Q: The target is the FDX-ACB domain of the phenylalanine--tRNA ligase beta subunit from Synechococcus sp.

Target sequence: SPFPASDRDIAFFAPLELSVADIEKVIRQAAGPLLQSVQLFDEYRGQGVPPGQRSLAFRLVYRAPDRTLTDAEVEAAQNQVRAQLEKHFPVTLR

Starting nanobody, numbered sequentially: QLQLVESGGGLVQAGGSLRLSCTASGSADFVGWFRQGPGKEREFVAVISVDDDSTYYVDSVKGRFTISRDNAKNTLYLQMNSLKSEDTAVYYCAAYKKTDSTLIVYWGKGTRVTVSS

Here is the predicted structure of the unmutated complex.
Amino acid sequence: SPFPASDRDIAFFAPLELSVADIEKVIRQAAGPLLQSVQLFDEYRGQGVPPGQRSLAFRLVYRAPDRTLTDAEVEAAQNQVRAQLEKHFPVTLR
Amino acid sequence: QLQLVESGGGLVQAGGSLRLSCTASGSADFVGWFRQGPGKEREFVAVISVDDDSTYYVDSVKGRFTISRDNAKNTLYLQMNSLKSEDTAVYYCAAYKKTDSTLIVYWGKGTRVTVSS
């Protein structure tokens, strides 16, 4: 695509039993067709993280093949990701 | 304190079906099924939203497993059809309650499902 990408990050606490792969699938479904990629870039356990959980941070890259995305379009997709993660999984957004 | 009791596990031949039940002693904000196969970590299977009954399934069970719940009975179900040997696991019901300051998770003791070929 000759059109630029737009990046957004999302971070949250998640139960250890919830795999990165399953989280990524929900993110992909929620973000819709504008999502080009999702990648985990930070993971930690320890102080500040509730017992039995880990802190995860993902980078979402949005792009269209035929136009430049507006901030409003990207924020709508990102808000859908936030909503679906909180709806389907016991996560705590940061 | 919320208590969860699973039932319905057992031995079944590949291609067969089982229905798991999980009865909760009270209400929760999230309910779902997890499983732990031999030598593996516990993994997500399916979840149902208490708010609108929307569902999400891990890909390996889509089209074969159906999660549902009965609010009046505080009961969560997992209908498992077309079972495969890789579905062999201890299945756990999980419930999550939000409090003002945290999220509390409750687990059942598990029910064993063994799929023979």

A: Every structure and outcome here is computed, reflecting how a predicted interface is rated, and none is measured.

Q: What does Tyr96Leu, in the binder's CDR3, do?

A: Predicted affinity stays about the same. Tyrosine rests against target Pro15 and Pro90, which the smaller leucine hardly reaches. New contacts elsewhere, including a salt bridge from binder Asp51 to target Lys87, may compensate. The starting design remains the baseline.

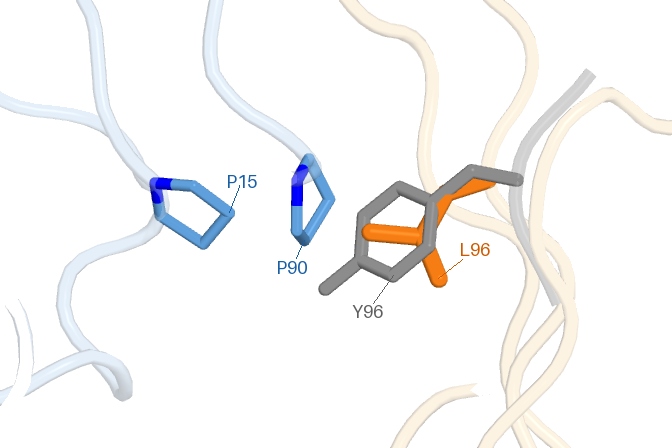
Tyr96Leu beside target Pro15 and Pro90, with the old side chain gray, the new one orange and target residues blue. Here and below, any dashes link polar atoms that lie close in one sampled model; only those that persist from model to model count as bonds in the text.

Q: What about Asp52Tyr in CDR2, with Tyr56Ile just beyond that loop?

A: Predicted affinity decreases sharply. Binder Asp52 only grazes target Lys87, but Tyr56 covers target Val26, His88 and Phe89. Losing that ring may matter, though the mutant has no reliable pose and neither change is isolated.

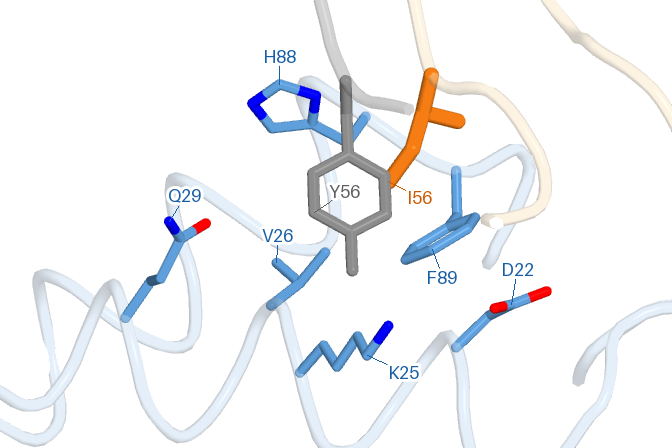
Tyr56Ile with target Asp22, Lys25, Val26, Gln29, His88 and Phe89.

Q: And Tyr56Gly alone?

A: It is predicted to destabilize the complex greatly. The binder can no longer be placed with confidence, plausibly because glycine has no side chain to cover the largely hydrophobic patch at target Val26, His88 and Phe89.

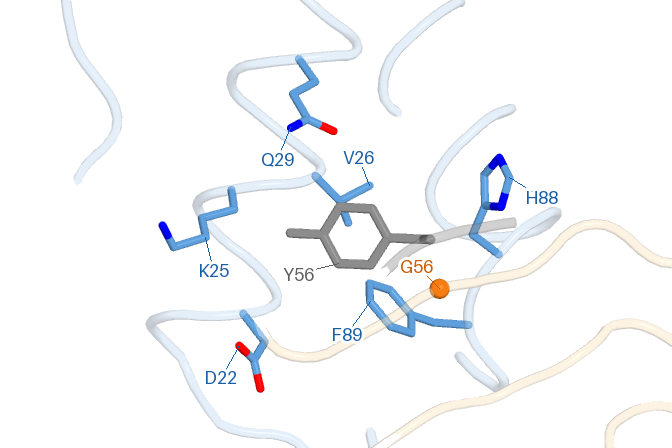
Tyr56Gly with target Asp22, Lys25, Val26, Gln29, His88 and Phe89.

Q: How does Phe30Leu in CDR1 fare with Ser49Lys in CDR2?

A: Predicted affinity decreases steeply. In the baseline, Phe30 lies against target Lys87, Phe89 and Pro90, and Ser49 brushes the same lysine. Reduced packing or repulsion between lysines could be responsible, but the mutant's pose is too uncertain to tell.

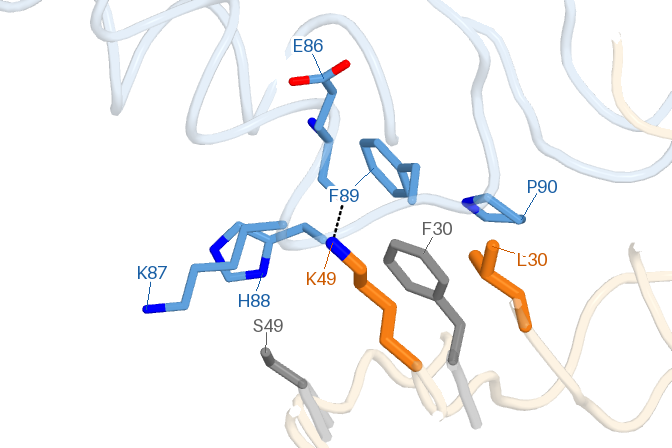
Phe30Leu and Ser49Lys beside target Glu86 through Pro90.

Q: What if Phe30Ser, Tyr56Lys and Tyr96Phe are combined?

A: Together they are predicted to destabilize the complex severely, leaving no dependable pose. Two rings that meet target Phe89 become polar side chains, and the ring on target Pro15 and Pro90 loses its hydroxyl. Lost hydrophobic contact is a likely cause.

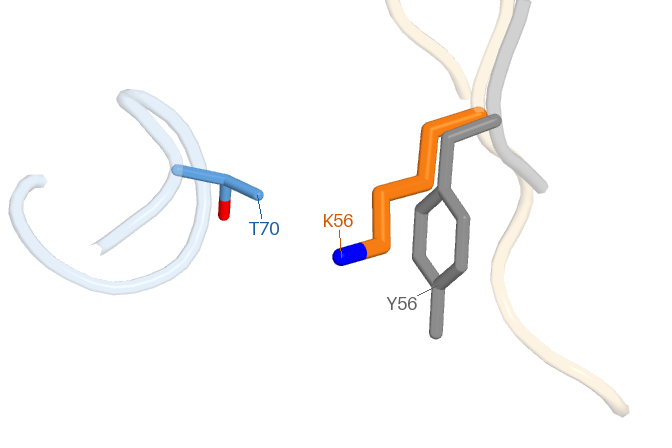
Tyr56Lys and target Thr70, with the old binder laid onto the new pose.

Q: Does Tyr96Ile make a difference?

A: Predicted affinity is essentially unchanged. Isoleucine keeps the contact with target Pro90 but gives up Pro15. A new hydrogen bond from binder Ser49 to the backbone of target Lys87 may help offset that loss.

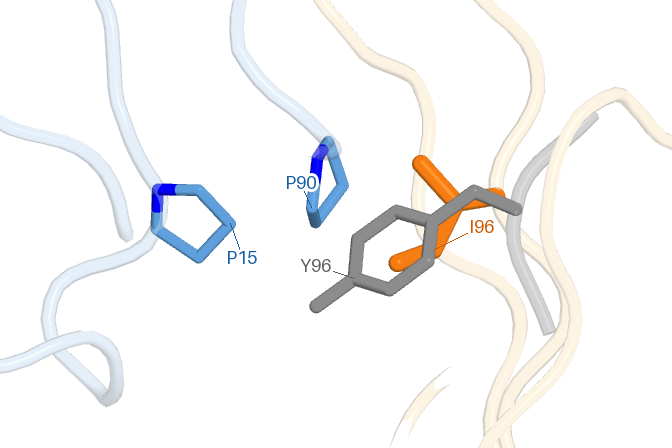
Tyr96Ile next to target Pro15 and Pro90.

Q: What happens with Phe30Gln?

A: The complex is predicted to be about as stable as before. Glutamine still meets target Pro90 and trades the ring's other packing for hydrogen bonds to the backbone of target Glu86 and Lys87. Binder Lys98 gains a salt bridge to target Glu86, while some packing on target Leu18 and Pro15 is lost.

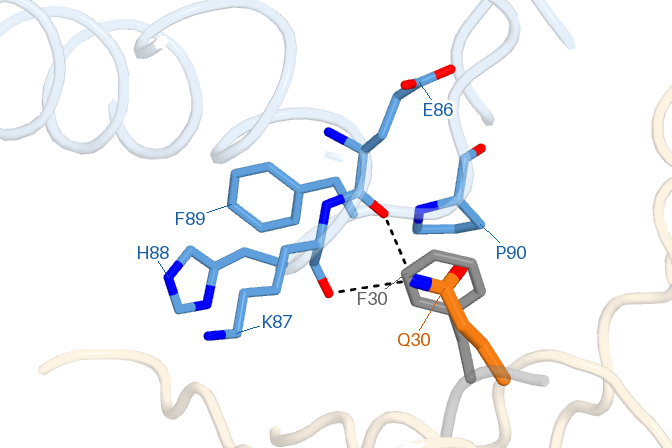
Phe30Gln beside target Glu86 through Pro90.

Q: And Tyr96Trp?

A: Predicted affinity increases greatly, and this mutant becomes the baseline. Tryptophan meets the same target Pro15 and Pro90, and its broader aromatic face probably covers their rings better. The pose also shifts: binder Phe34 moves from target Glu17 to Leu18, binder Val47 reaches target Phe89, and binder Phe44 gains a backbone hydrogen bond to target Asp22.

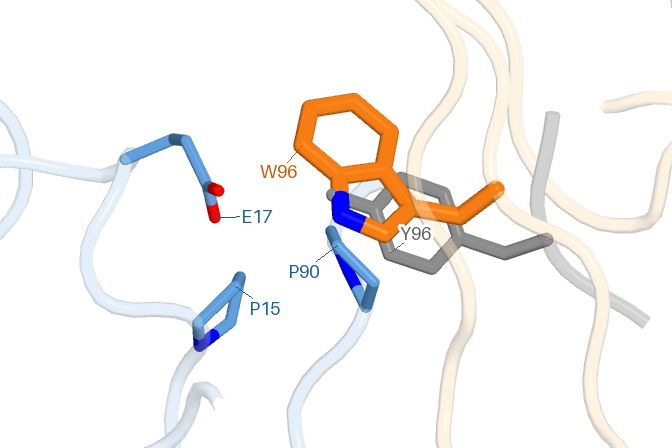
Tyr96Trp with target Pro15, Glu17 and Pro90.

Q: What comes of Asp52Ser with Val105Gln in CDR3?

A: The pair is predicted to stabilize the complex and is carried forward. The local contacts do not explain why, since Asp52's salt bridge to target Lys87 and Val105's packing against target Glu17 give way to glancing contacts. The benefit may lie in another shift of pose, which returns binder Phe34 and Arg42 to target Glu17 and binder Phe30 to target Lys87.

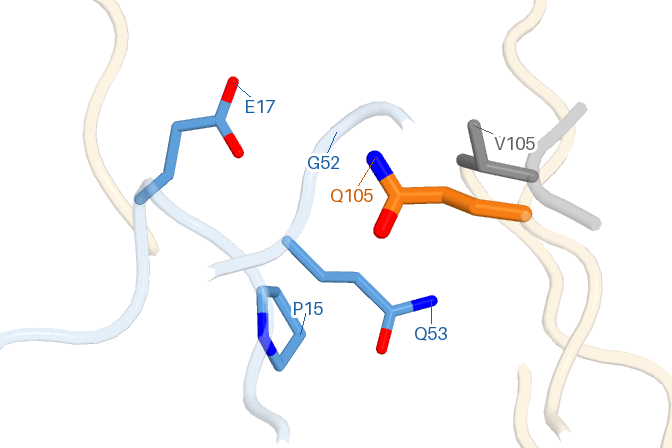
Val105Gln near target Pro15, Glu17, Gly52 and Gln53, with the old binder laid onto the new pose.

Q: How about Phe30His with Asp53Gly in CDR2?

A: Predicted affinity decreases. Histidine hydrogen-bonds to the backbone of target Glu86 and Phe89 but loses the packing against target Lys87 and His88. Binder position 53 has no lasting target contact either way, though glycine could loosen the loop. Either change might be responsible.

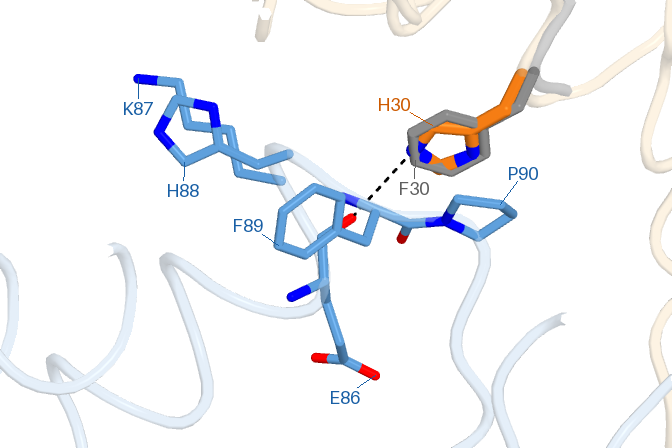
Phe30His beside target Glu86 through Pro90.

Q: What do Tyr56Val, Trp96Val and Leu103Tyr do together?

A: They bring a large decrease in predicted affinity, with no trustworthy pose. In the baseline, Tyr56 meets target Asp22, Val26 and Phe89, Trp96 covers the two prolines, and Leu103 in CDR3 sits against target Pro90 and Val91. Reshaping all three probably spoils the fit.

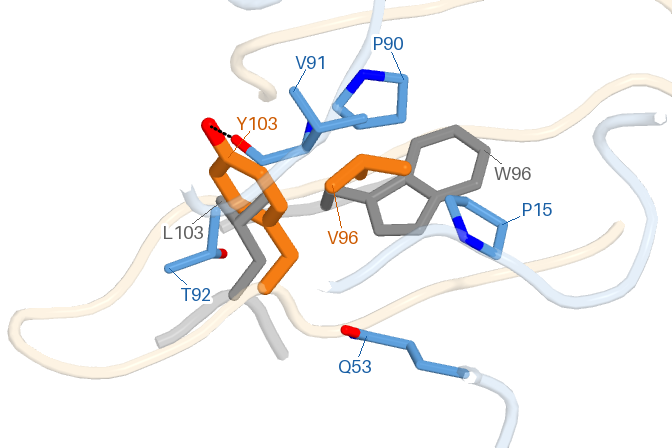
Leu103Tyr and Trp96Val with target Pro15, Gln53, Pro90, Val91 and Thr92.

Q: And Phe30His with Ser49Asn?

A: Predicted affinity holds level, so the baseline stays. Histidine keeps contact with target Phe89 and Pro90 and adds hydrogen bonds to the nearby backbone, while asparagine bonds to the backbone of target Lys87. These bonds may balance the packing lost with phenylalanine.

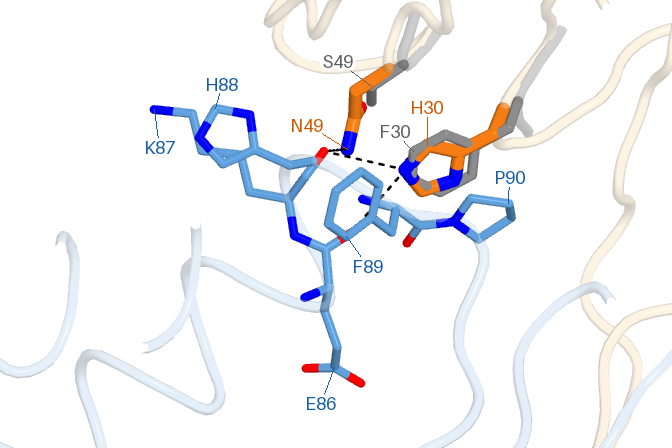
Phe30His and Ser49Asn beside target Glu86 through Pro90.

Q: What about Phe30Lys, Thr55Leu and Tyr56Ile?

A: They are predicted neither to stabilize nor to destabilize the complex appreciably. Lysine lies along target Phe89 and Pro90 and bonds to the neighboring backbone, and binder position 55 keeps its backbone bond to target His88. Isoleucine loses target Asp22 and Val26 but meets His88 and Phe89. Binder Phe44 gains packing on target Asp22 and Phe89, which may make isoleucine tolerable here.

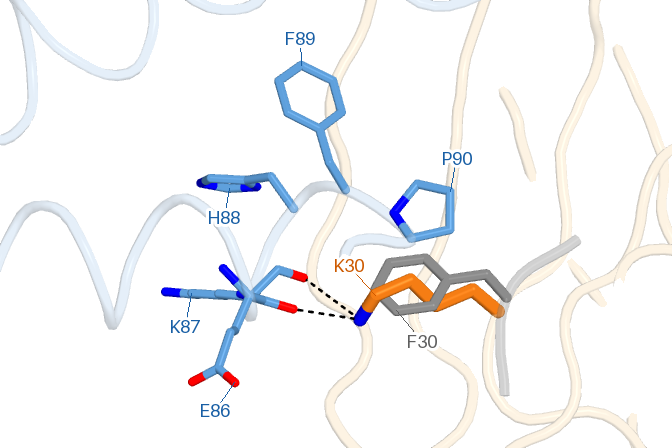
Phe30Lys beside target Glu86 through Pro90.

Q: What if Ser52Asp restores the original residue?

A: Predicted affinity decreases, suggesting that serine contributes to the earlier gain with Val105Gln. Both residues only skim target Lys87, so aspartate brings a charge without a salt bridge. Target His88 also loses a hydrogen bond from binder Ser54 and packing from binder Phe30, although binder Tyr56 now reaches it.

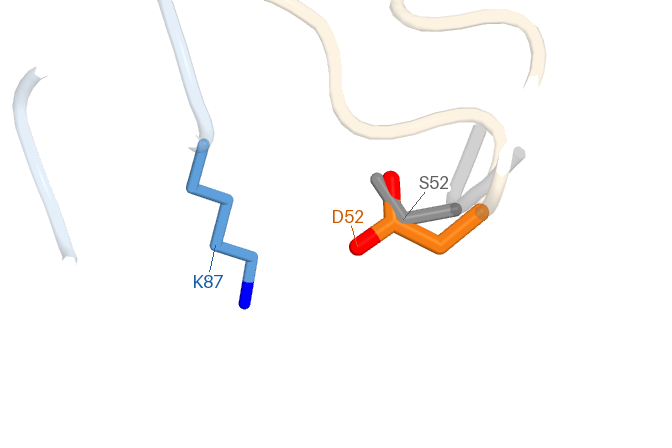
Ser52Asp near target Lys87.

Q: How does Thr102Met in CDR3 fare?

A: There is no clear change in predicted affinity. Methionine settles against target Pro50, which threonine scarcely reaches, and binder Gln105 bonds to the backbone of target Gly52. These extra loop contacts seem to add little, and the change is not kept.

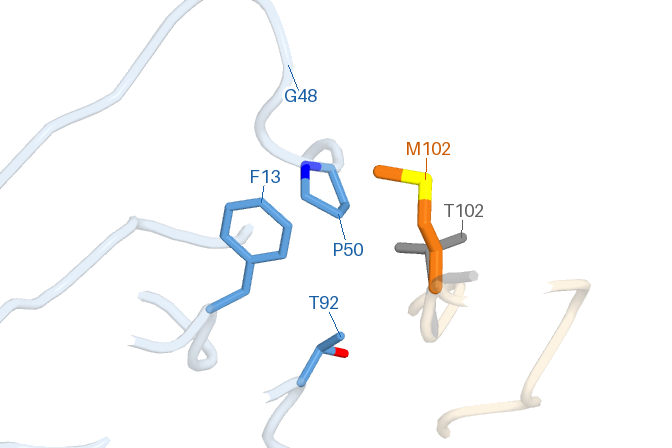
Thr102Met with target Phe13, Gly48, Pro50 and Thr92.

Q: What about Ser49Asn and Ser52Asp with Thr99Val in CDR3?

A: Predicted affinity increases, and all three enter the baseline. Asparagine bonds to the backbone of target Lys87, aspartate now forms a salt bridge with that lysine, and binder Ser54 switches its hydrogen bond there from target His88. Neither threonine nor valine at binder position 99 steadily touches the target. The polar cluster may explain why aspartate is now accommodated, but no single change can take the credit.

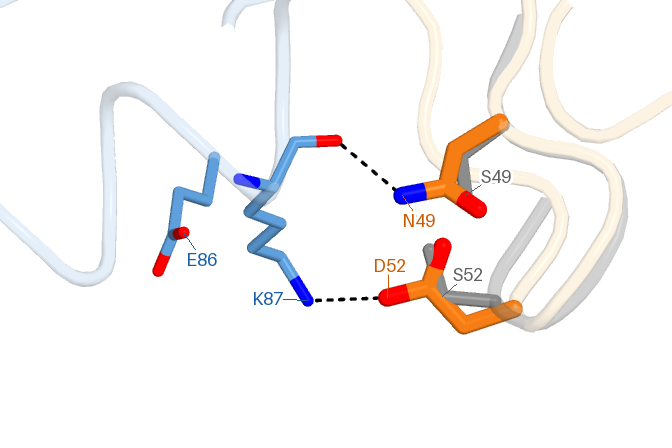
Ser49Asn and Ser52Asp with target Glu86 and Lys87.

Q: On this baseline, what does Phe30His do with Ser101Gly in CDR3?

A: Predicted affinity is about the same. Histidine gains bonds to the backbone of target Glu86 and Lys87, but binder Asp52 and Ser54 lose their bonds to that lysine, perhaps an even trade. Glycine gives up only a faint contact with target Thr92.

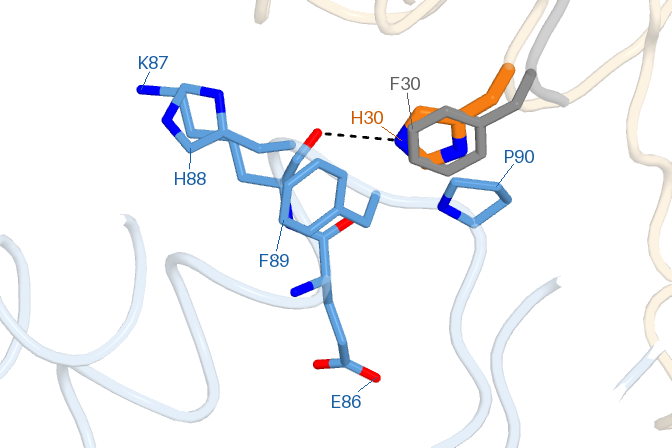
Phe30His beside target Glu86 through Pro90.

Q: And Lys97Val with Ser101Gly, both in CDR3?

A: The predicted stability of the complex hardly moves. Binder position 97 has no persistent target contact, and position 101 only brushes target Thr92 before and after, so neither side chain appears to contribute much.

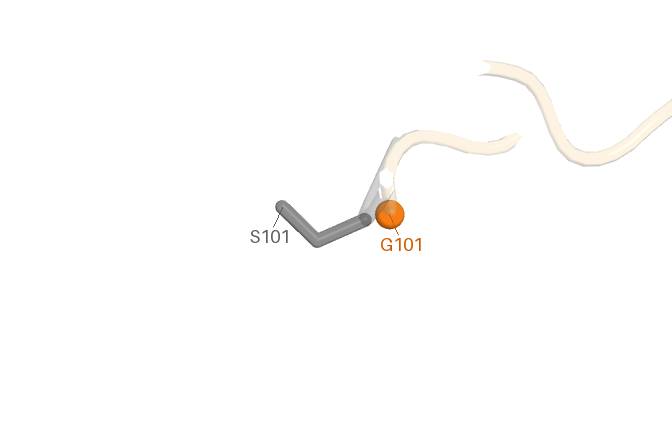
Ser101Gly, with no target residue close enough to be drawn.

Q: What does Phe30His do by itself?

A: It leaves predicted affinity level and is not kept. Bonds to the backbone of target Glu86 and Lys87 again replace those that binder Asp52 and Ser54 make to the lysine, while packing against target Phe89 and Pro90 persists. This hints that Asp53Gly lies behind the earlier decrease, though that baseline differs.

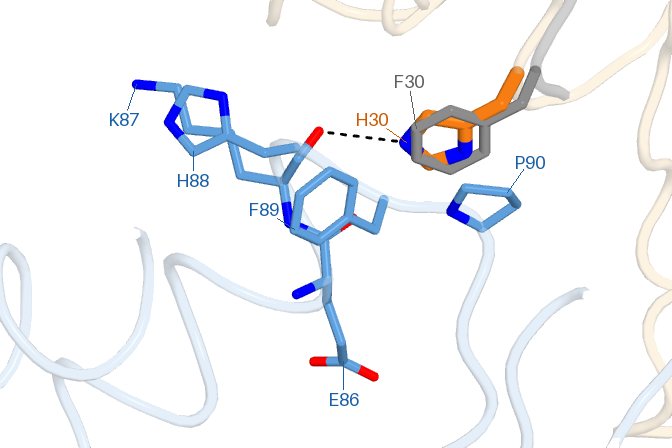
Phe30His with target Glu86 through Pro90.

Q: Which design is best overall?

A: It is the mutant carrying Ser49Asn, Tyr96Trp, Thr99Val and Val105Gln, with binder Asp52 restored. Its predicted affinity is far above the starting design's, and its interface is modelled with confidence.

Final sequence: QLQLVESGGGLVQAGGSLRLSCTASGSADFVGWFRQGPGKEREFVAVINVDDDSTYYVDSVKGRFTISRDNAKNTLYLQMNSLKSEDTAVYYCAAWKKVDSTLIQYWGKGTRVTVSS

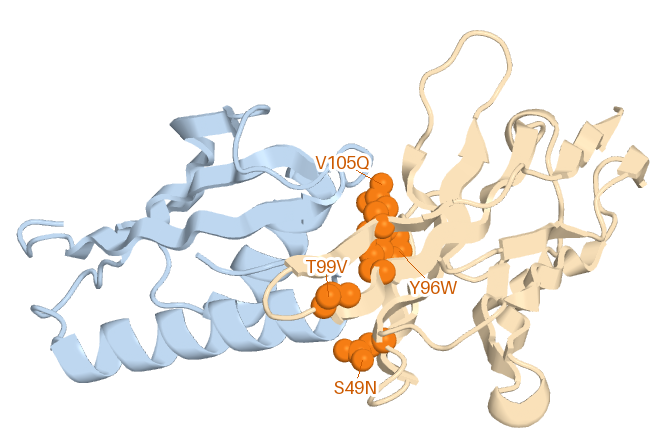
The whole final complex, with the target pale blue, the binder pale orange and side chains that differ from the start as orange spheres.

Q: What does this target want from a binder?

A: The predictions favor hydrophobic cover around target Pro15, Phe89 and Pro90. Tryptophan at binder position 96 gives the clearest gain, whereas leucine and isoleucine only match tyrosine. Binder Leu103 extends that cover to target Val91, and binder Tyr56 to target Val26, with isoleucine tolerated at 56 in one combination. Binder position 30 accepts phenylalanine, or a polar side chain that still reaches target Pro90 and bonds to the nearby backbone.

Around this core, the favored design surrounds target Lys87 with binder Asn49, Asp52 and Ser54, and pairs binder Arg42 and Asp59 with target Glu17 and Lys25, respectively. The predictions argue against glycine at binder position 56, replacing several packing residues with ones that cannot keep their contacts, and aspartate at 52 where it forms no salt bridge. Lysine at 49 and glycine at 53 are also suspect, though each appears only alongside another change.